# Substitutions in a minibinder against a rubrerythrin diiron-binding domain protein

The target was the rubrerythrin diiron-binding domain-containing protein from a Cloacimonadota bacterium.

Target sequence: MSKISPAVVEAIKIAIQMEKDGRRFYEECVKKTENQLGKKMFESLARDEIGHLHTFQKMFDTLIGTEQWKELAQGSPNVGKVPIFEGRTNKKVEVNQSDIDALRIGMESERKGIELYKKAAGEVKDPMAKKIFTKIIEEEEYHYDLLKAQFDYLTKSGFWFDVAEFRMDAKY

Starting binder sequence: MKTNREYLEEMEELFEQVIEDGDEDALERMVEIVKEMAEEAESGDDFYELYIYAGPILIAAIIIILASQ

This is the structural model for those sequences.
């Protein structure tokens, strides 16, 4: 593992930036959502995205060493603009529509990731890659279930639920 | 000039090469595609396709190549 091609180095830099931008999406949702339970849910999702970056970092540390990973992580390329939320909220909507759009975008993001990683896990031969994809799938399935539960509750009742109650219900 | 759909179709073809052989040349082209999509992005839908589709495909390809090392 001491030889990492320039192509892999560049890909890792871009992937790190895209993970940071994904976390920024939920952080912006925290800022835009006025309801405190909504903020709490989006904060929980933002924290979990930090966990994804740590998982990637740990895999990388195992394969190439901590010093190389730190050097690569510092040189993040500029992927461009990050106004994904703005384009989705350009429609004429009711007061709560921006919250509904944020939940929908999050749900779709998680669903598409699940579809991709399930396909990858089914097709790869390497057991380590398959294990990594399976772990990612489990985390994204939890996020999707949370977002969908909140979307359904908000659209049917007009109220948010506390994310802590969702986790307590999972115990049952 | 490629549309985002054409870019994403090429990304999926390159991803299959990474799955099959750990093809680092395919990964290099995937990086180029992501950069081109980012440079050409103008609307929220363009950024949605970049981050929701192209990004995860690239990350999966990296995982496969690193795990196979």
């Amino acid at each position: 593992m001491s030889k990492i091609s320039p192509a892999v180095v560049e890909a890792i830099k871009i992937a790190i930036q895209m993970e940071k931008d994904g976390r920024r999406f939920y952080e912006e949702c925290v800022k835009k959502t006025e309801n405190q339970l909504g903020k709490k849910m989006f904060e929980s999702l933002a924290r979990d995205e930090i966990g994804h970056l740590h998982t990637f970092q740990k895999m990388f540390d195992t394969l190439i060493g901590t010093e190389q990973w730190k050097e690569l992580a510092q040189g993040s390329p500029n992927v461009g603009k990050v106004p994904i939320f703005e384009g989705r909220t350009n429609k004429k909507v009711e007061v709560n529509q921006s919250d509904i759009d944020a939940l929908r975008i999050g749900m779709e993001s998680e669903r598409k990731g699940i579809e991709l990683y399930k396909k990858a896990a089914g097709e790869v031969k390497d057991p380590m890659a398959k294990k990594i994809f399976t772990k990612i799938i489990e985390e994204e399935e939890y996020h999707y279930d949370l977002l969908k539960a909140q979307f359904d509750y908000l659209t049917k009742s007009g109220f948010w639920f506390d994310v802590a109650e969702f986790r307590m219900d999972a115990k049952y | 000039m490629k549309t985002n759909r054409e870019y994403l179709e090429e990304m999926e073809e390159l991803f299959e090469q990474v799955i099959e052989d750990g093809d680092e040349d395919a990964l290099e082209r995937m990086v180029e595609i992501v950069k081109e999509m980012a440079e050409e992005a103008e609307s929220g839908d363009d950024f949605y396709e970049l981050y929701i589709y192209a990004g995860p495909i690239l990350i999966a390809a990296i995982i496969i190549i690193l795990a196979s090392q």

All structures and binding changes here were computed, not measured experimentally.

## Design 1

When P to K at position 56 was applied, predicted binding went up. The proline, in binder helix 3, had only grazed target L116 and Y117. The lysine formed salt bridges with target E110 and E140, lay against G113 and Y117, and made a backbone hydrogen bond to Y117. Pairing a long, positive side chain with those acids probably helped, although the binder also shifted its pose. This became the running best.

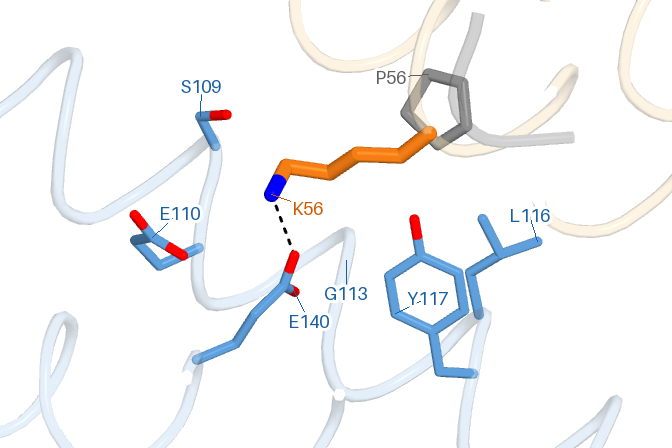
P to K at position 56, with the old side chain gray, the new one orange and target residues, including E110, Y117 and E140, blue. Here and below, any dashes link polar atoms that lie close in one sampled model; the description keeps to bonds found in a majority of the models.

## Design 2

Next came E to V at position 24 and Y to L at position 51, which together tended to leave predicted binding alone. In helix 2, V24 gave up a hydrogen bond to target S5. In helix 3, L51 lost one to target D21, but stayed against M18 and reached F85. Neither bond appeared essential. The pair was not kept.

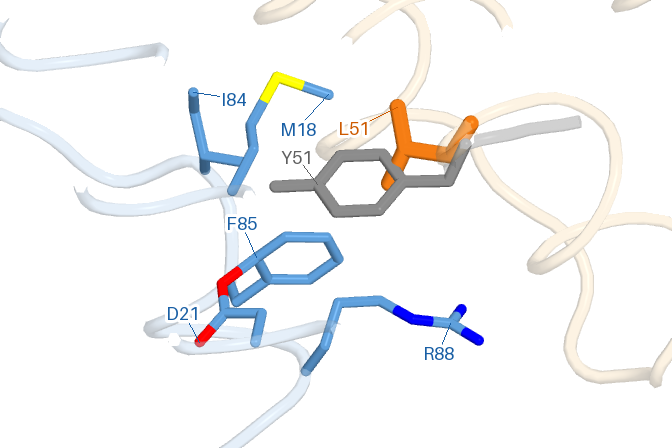
Y to L at position 51, with target M18, D21 and F85.

## Design 3

The variant with F to L at position 15 and E to D at position 16 was predicted to bind more tightly than the running best. Both substitutions shortened helix 1 side chains. L15 made less contact with target L116, while D16 preserved the salt bridge to target K119 but sat near the like-charged E123. These contacts did not explain the gain, though new packing of binder I19 against target V124 and binder Y48 against target I105 may have contributed. Both substitutions were carried forward.

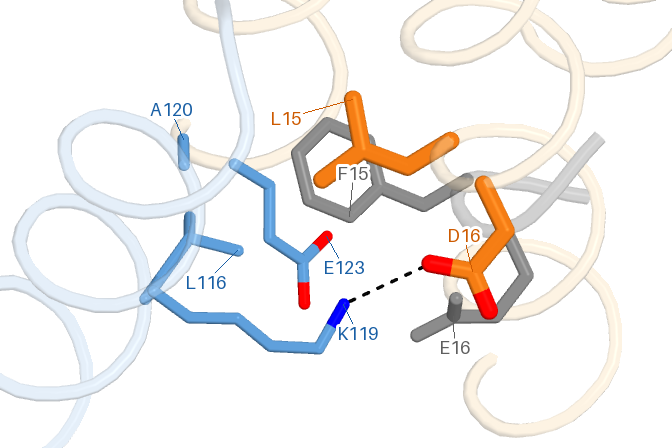
F to L at position 15 and E to D at position 16, with target L116, K119 and E123.

## Design 4

With A to L at position 67, modelled binding stayed flat. Near the end of helix 3, the leucine retained alanine's contact with target A129 and added L63 and M128. The extra hydrophobic contact brought no evident benefit, so alanine stayed.

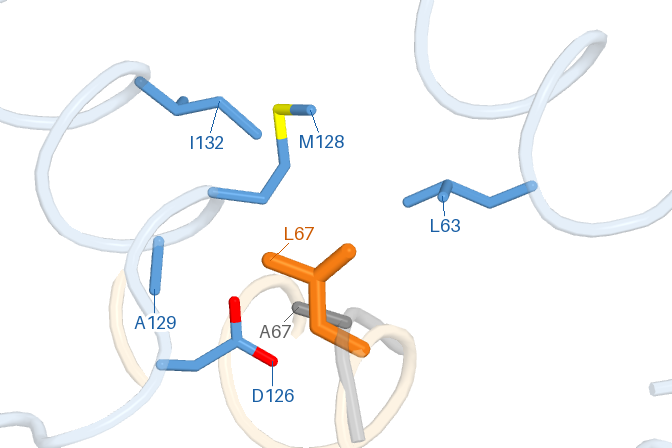
A to L at position 67, with target L63, M128 and A129.

## Design 5

This design combined L to I at position 27 with L to H at position 58, which greatly worsened predicted binding. In helix 2, I27 kept target A11 but lost V8. In helix 3, L58 had rested on target I14 and A15. The histidine left I14, reached target M18 and F56, and hydrogen-bonded to Y117, and the pose shifted. A polar ring may have suited this largely hydrophobic surface poorly, but neither substitution was tested alone. Both were dropped.

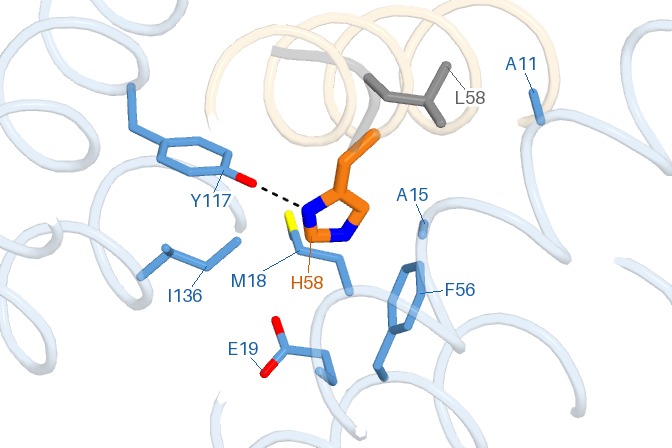
L to H at position 58, with target A15, M18, F56 and Y117.

## Design 6

The variant with E to L at position 49 was expected to bind about as well as the running best. This helix 3 position already touched target I105, and leucine added E108 and S109. Those polar neighbours probably offered a hydrophobic side chain little. Glutamate was retained.

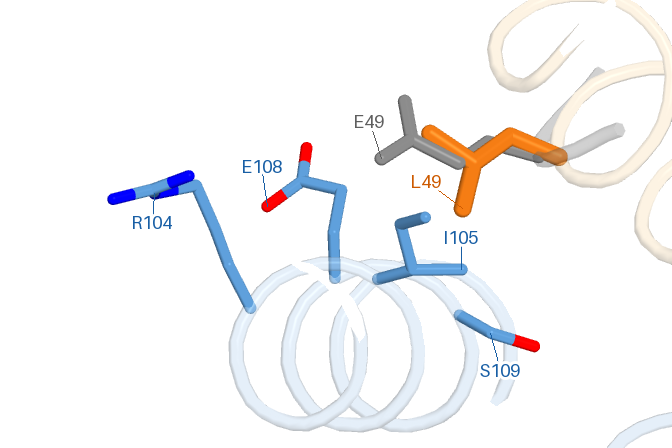
E to L at position 49, with target I105, E108 and S109.

## Design 7

When I to R at position 62 was applied, predicted binding went down. The helix 3 isoleucine had sat against target A11 and I12. Arginine contacted target I12, A15 and F60 and hydrogen-bonded to the I12 backbone. That bond probably could not repay the cost of placing a charge among nonpolar side chains. The running best stood.

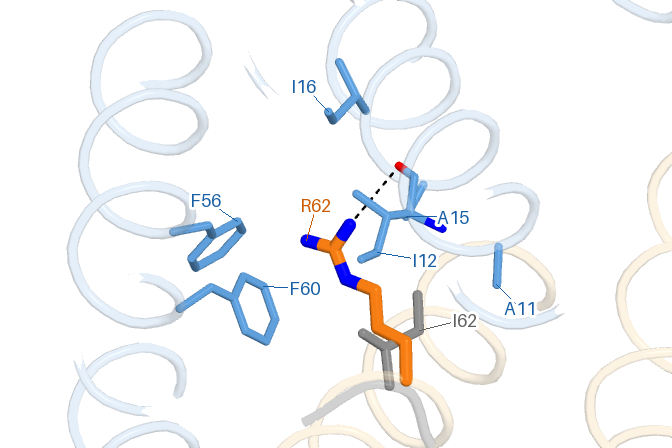
I to R at position 62, with target I12, A15 and F60.

## Design 8

Next were I to D at position 57 and I to Y at position 62, which together sharply weakened modelled binding. In helix 3, D57 lost most of isoleucine's contact with target L116, while Y62 kept target A11 and I12 and added A15 and F60. The binder shifted position. A charge beside a leucine, a bulky ring in limited space, or both could have been responsible. Neither was kept.

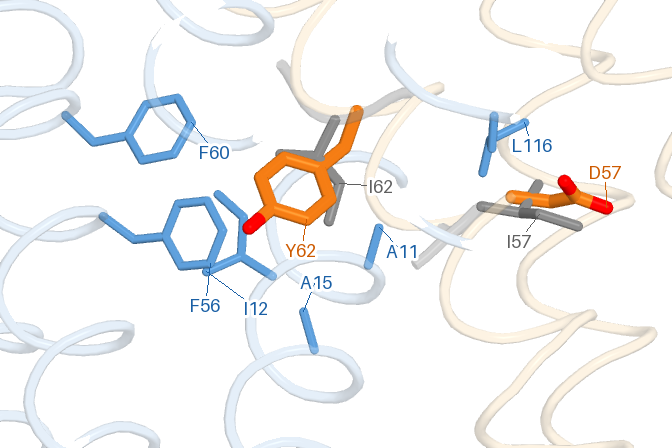
I to D at position 57 and I to Y at position 62, with target I12, F60 and L116.

## Design 9

The variant with L to V at position 27 and Y to V at position 51 was predicted to roughly match the running best. V27 lost leucine's packing against target V8 and A11, and V51 exchanged target M18 and V82 for I84. New contacts elsewhere, including binder E24 with target V8, may have compensated for the smaller side chains. The pair was set aside.

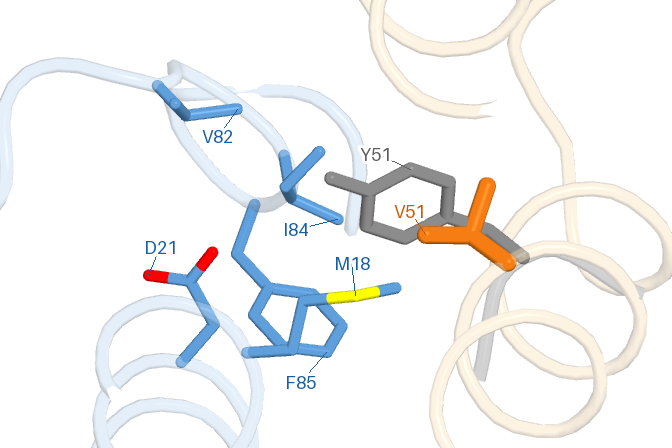
Y to V at position 51, with target M18, V82 and I84.

## Design 10

With I to L at position 62, predicted binding rose. Leucine held on to target A11 and I12 and also reached F60. Arginine and tyrosine had reached F60 too, so the benefit more likely came from how this modest, nonpolar side chain fitted. In the binder's loop, S43 gained contact with target E86, and D45 made a backbone hydrogen bond to target R88. This became the running best.

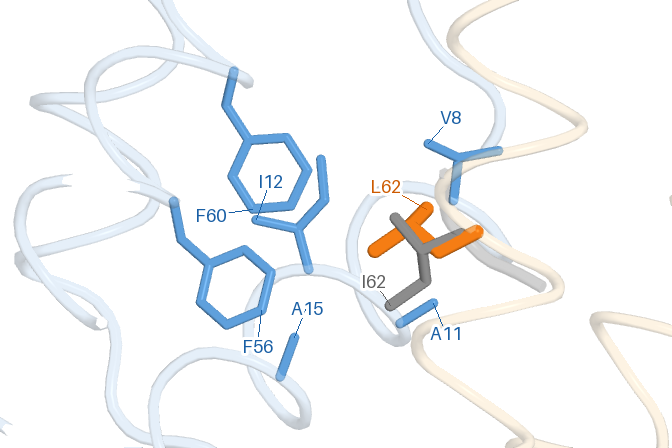
I to L at position 62, with target A11, I12 and F60.

## Design 11

This design paired D to G at position 45 with I to P at position 63, which worsened computed binding. In the loop, G45 preserved the backbone hydrogen bond to target R88. In helix 3, P63 kept target M59, A129 and F133 but lost I132, and binder A67 came away from target M128 and A129. Proline may have distorted the helix, although a cost from glycine could not be excluded. Both were discarded.

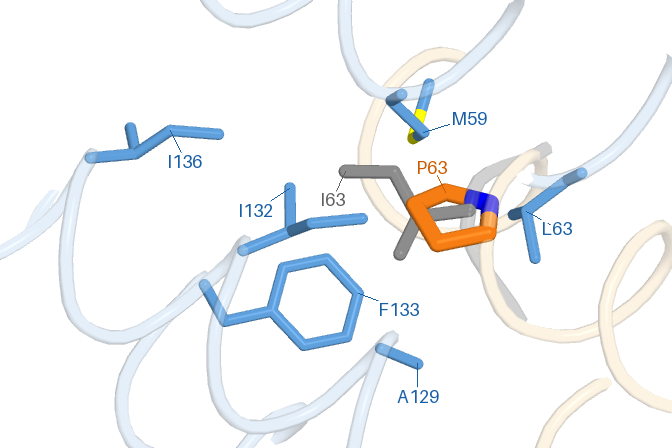
I to P at position 63, with target M59, I132 and F133.

## Design 12

The variant with L to Y at position 66 was predicted to bind less tightly than the running best. Late in helix 3, leucine had nestled among target V8, F60, L63 and I64. Of these, tyrosine kept only L63, turning instead to target M59 and I132. The larger ring with its polar tip apparently fitted leucine's hydrophobic patch poorly. Leucine stayed.

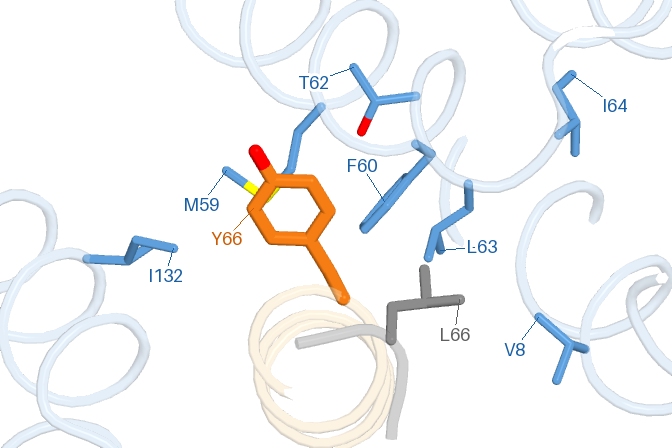
L to Y at position 66, with target V8, M59, F60, L63 and I132.

## Design 13

When E to G at position 42 was applied, predicted binding held level. Either loop residue only brushed target P83, which probably explained why the side chain was dispensable. Binder S43 also lost contact with target E86 at no evident cost. The substitution was not adopted.

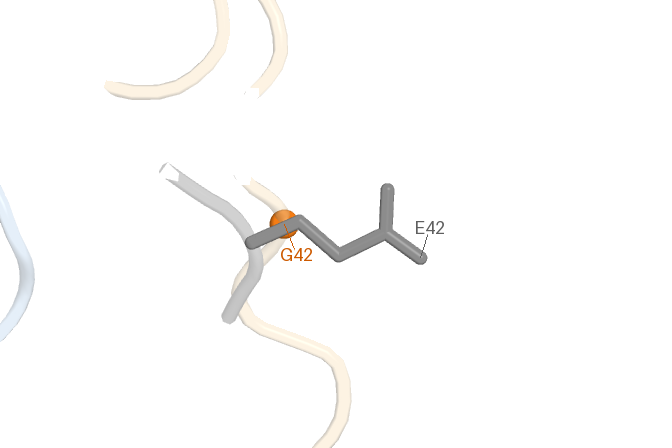
E to G at position 42, with no target residue close enough to be drawn.

## Design 14

Next came I to R at position 52, which left modelled binding about the same. The helix 3 isoleucine had only skimmed target M18, D21 and S109, and arginine was similarly loose against target G22, E49 and S109. With little packing to disturb, this site seemed to tolerate a charge. The running best was unchanged.

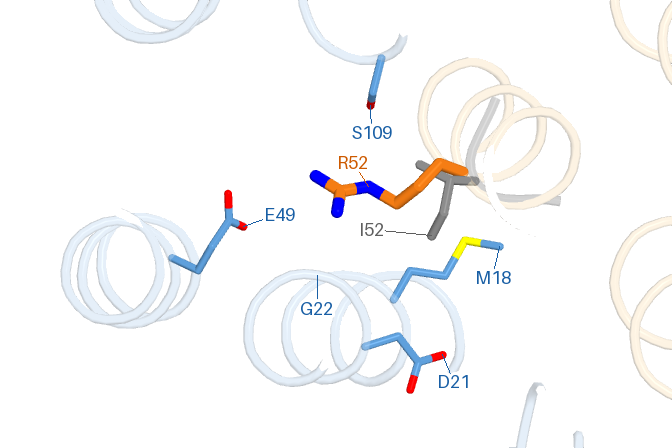
I to R at position 52, with target M18, G22, E49 and S109.

## Design 15

The variant combining E to G at position 42 and I to R at position 52 was expected to bind about as well as the running best. G42 remained at the fringe of target P83, while R52 now hydrogen-bonded to the backbone of target M18. Two individually neutral substitutions stayed neutral together, and neither was kept.

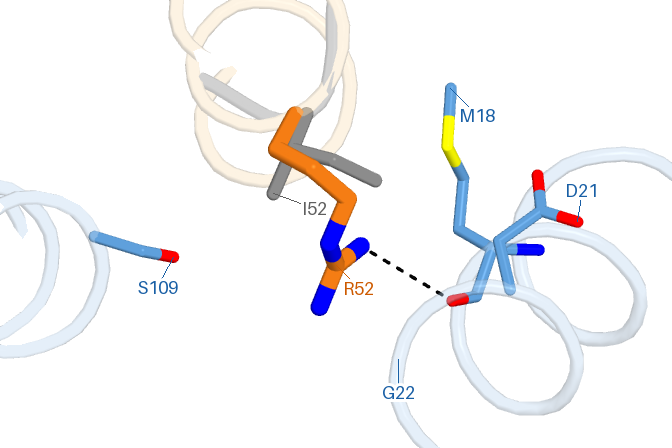
I to R at position 52, with target M18, D21, G22 and S109.

## Design 16

With G to S at position 44 and L to I at position 62, predicted binding fell. In the loop, serine, like glycine, made only glancing contact with target R88. I62 touched target A11, I12 and F60 just as leucine had, so its partners did not explain the loss. Elsewhere, binder V34 and A38 lost target I14 and V79, respectively. The result agreed with the earlier preference for leucine, though serine may have contributed. Both were dropped.

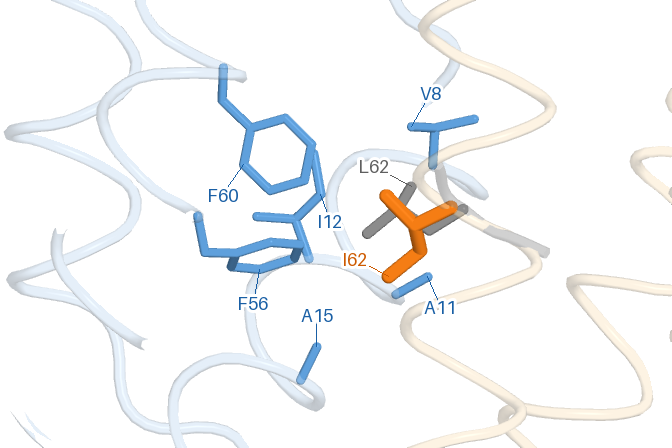
L to I at position 62, with target A11, I12 and F60.

## Design 17

This design carried A to G at position 38, which tended to leave predicted binding alone. The helix 2 alanine had rested on target V79, whereas glycine scarcely reached V79 and G80. That methyl contact seemed to matter little. Alanine was retained.

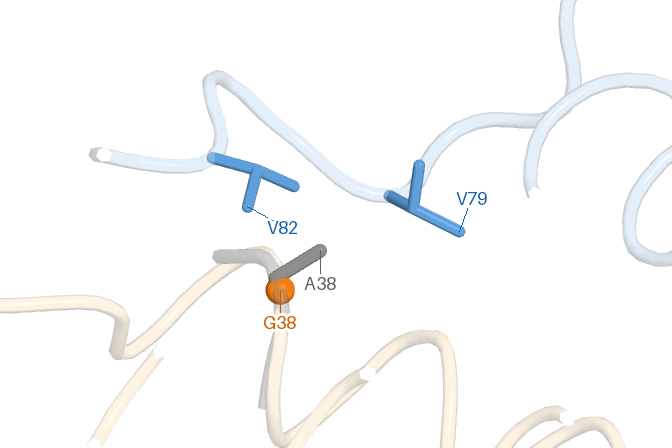
A to G at position 38, with target V79 and V82.

## Design 18

The variant with E to G at position 42 and Y to E at position 53 was predicted to bind about as tightly as the running best. G42 again only grazed target P83. In helix 3, E53 replaced tyrosine's packing against target K112 and L116 with a salt bridge to K112, plausibly an even trade. Neither was carried forward.

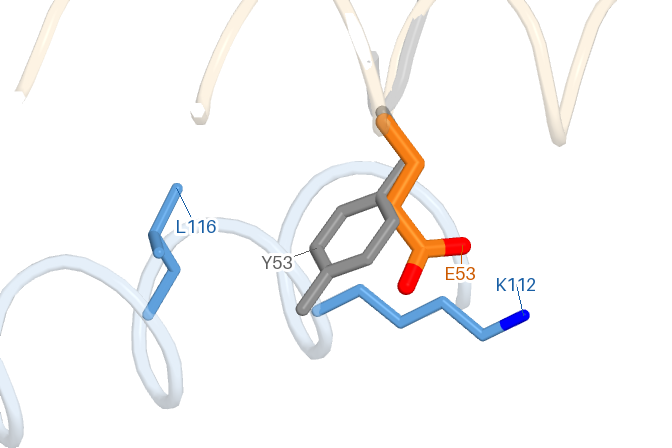
Y to E at position 53, with target K112 and L116.

## The final design and what the target wanted

Design 10 was the overall best, with predicted binding far better than the start. It carried F to L at position 15, E to D at position 16, P to K at position 56 and I to L at position 62.

Final binder sequence: MKTNREYLEEMEELLDQVIEDGDEDALERMVEIVKEMAEEAESGDDFYELYIYAGKILIAALIIILASQ

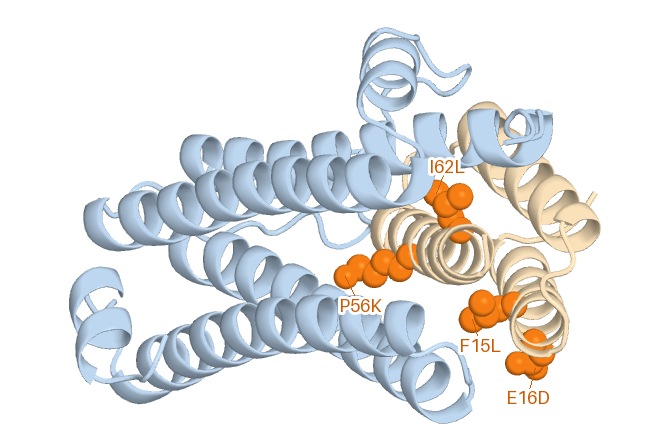
The final complex, with the target pale blue, the binder pale orange and side chains that differ from the start as orange spheres.

The predictions favored a hydrophobic face on binder helix 3, formed by I57, L58, I59, L62, I63 and L66, against target residues including A11, I12, F60, L116 and F133. The clearest preferences were lysine at position 56, within reach of target E140, and leucine at positions 62 and 66. Binder L15 and D16 were favored as a pair. Binder positions 24, 38, 42, 49, 51, 52, 53 and 67 tolerated the substitutions tried, without gain.

The predictions disfavored arginine at position 62 and tyrosine at 66. Paired substitutions also suggested avoiding aspartate at 57, histidine at 58, tyrosine at 62 and proline at 63. Overall, they favored keeping this face helical and aliphatic, and adding charge beside it where the target offered an opposite one.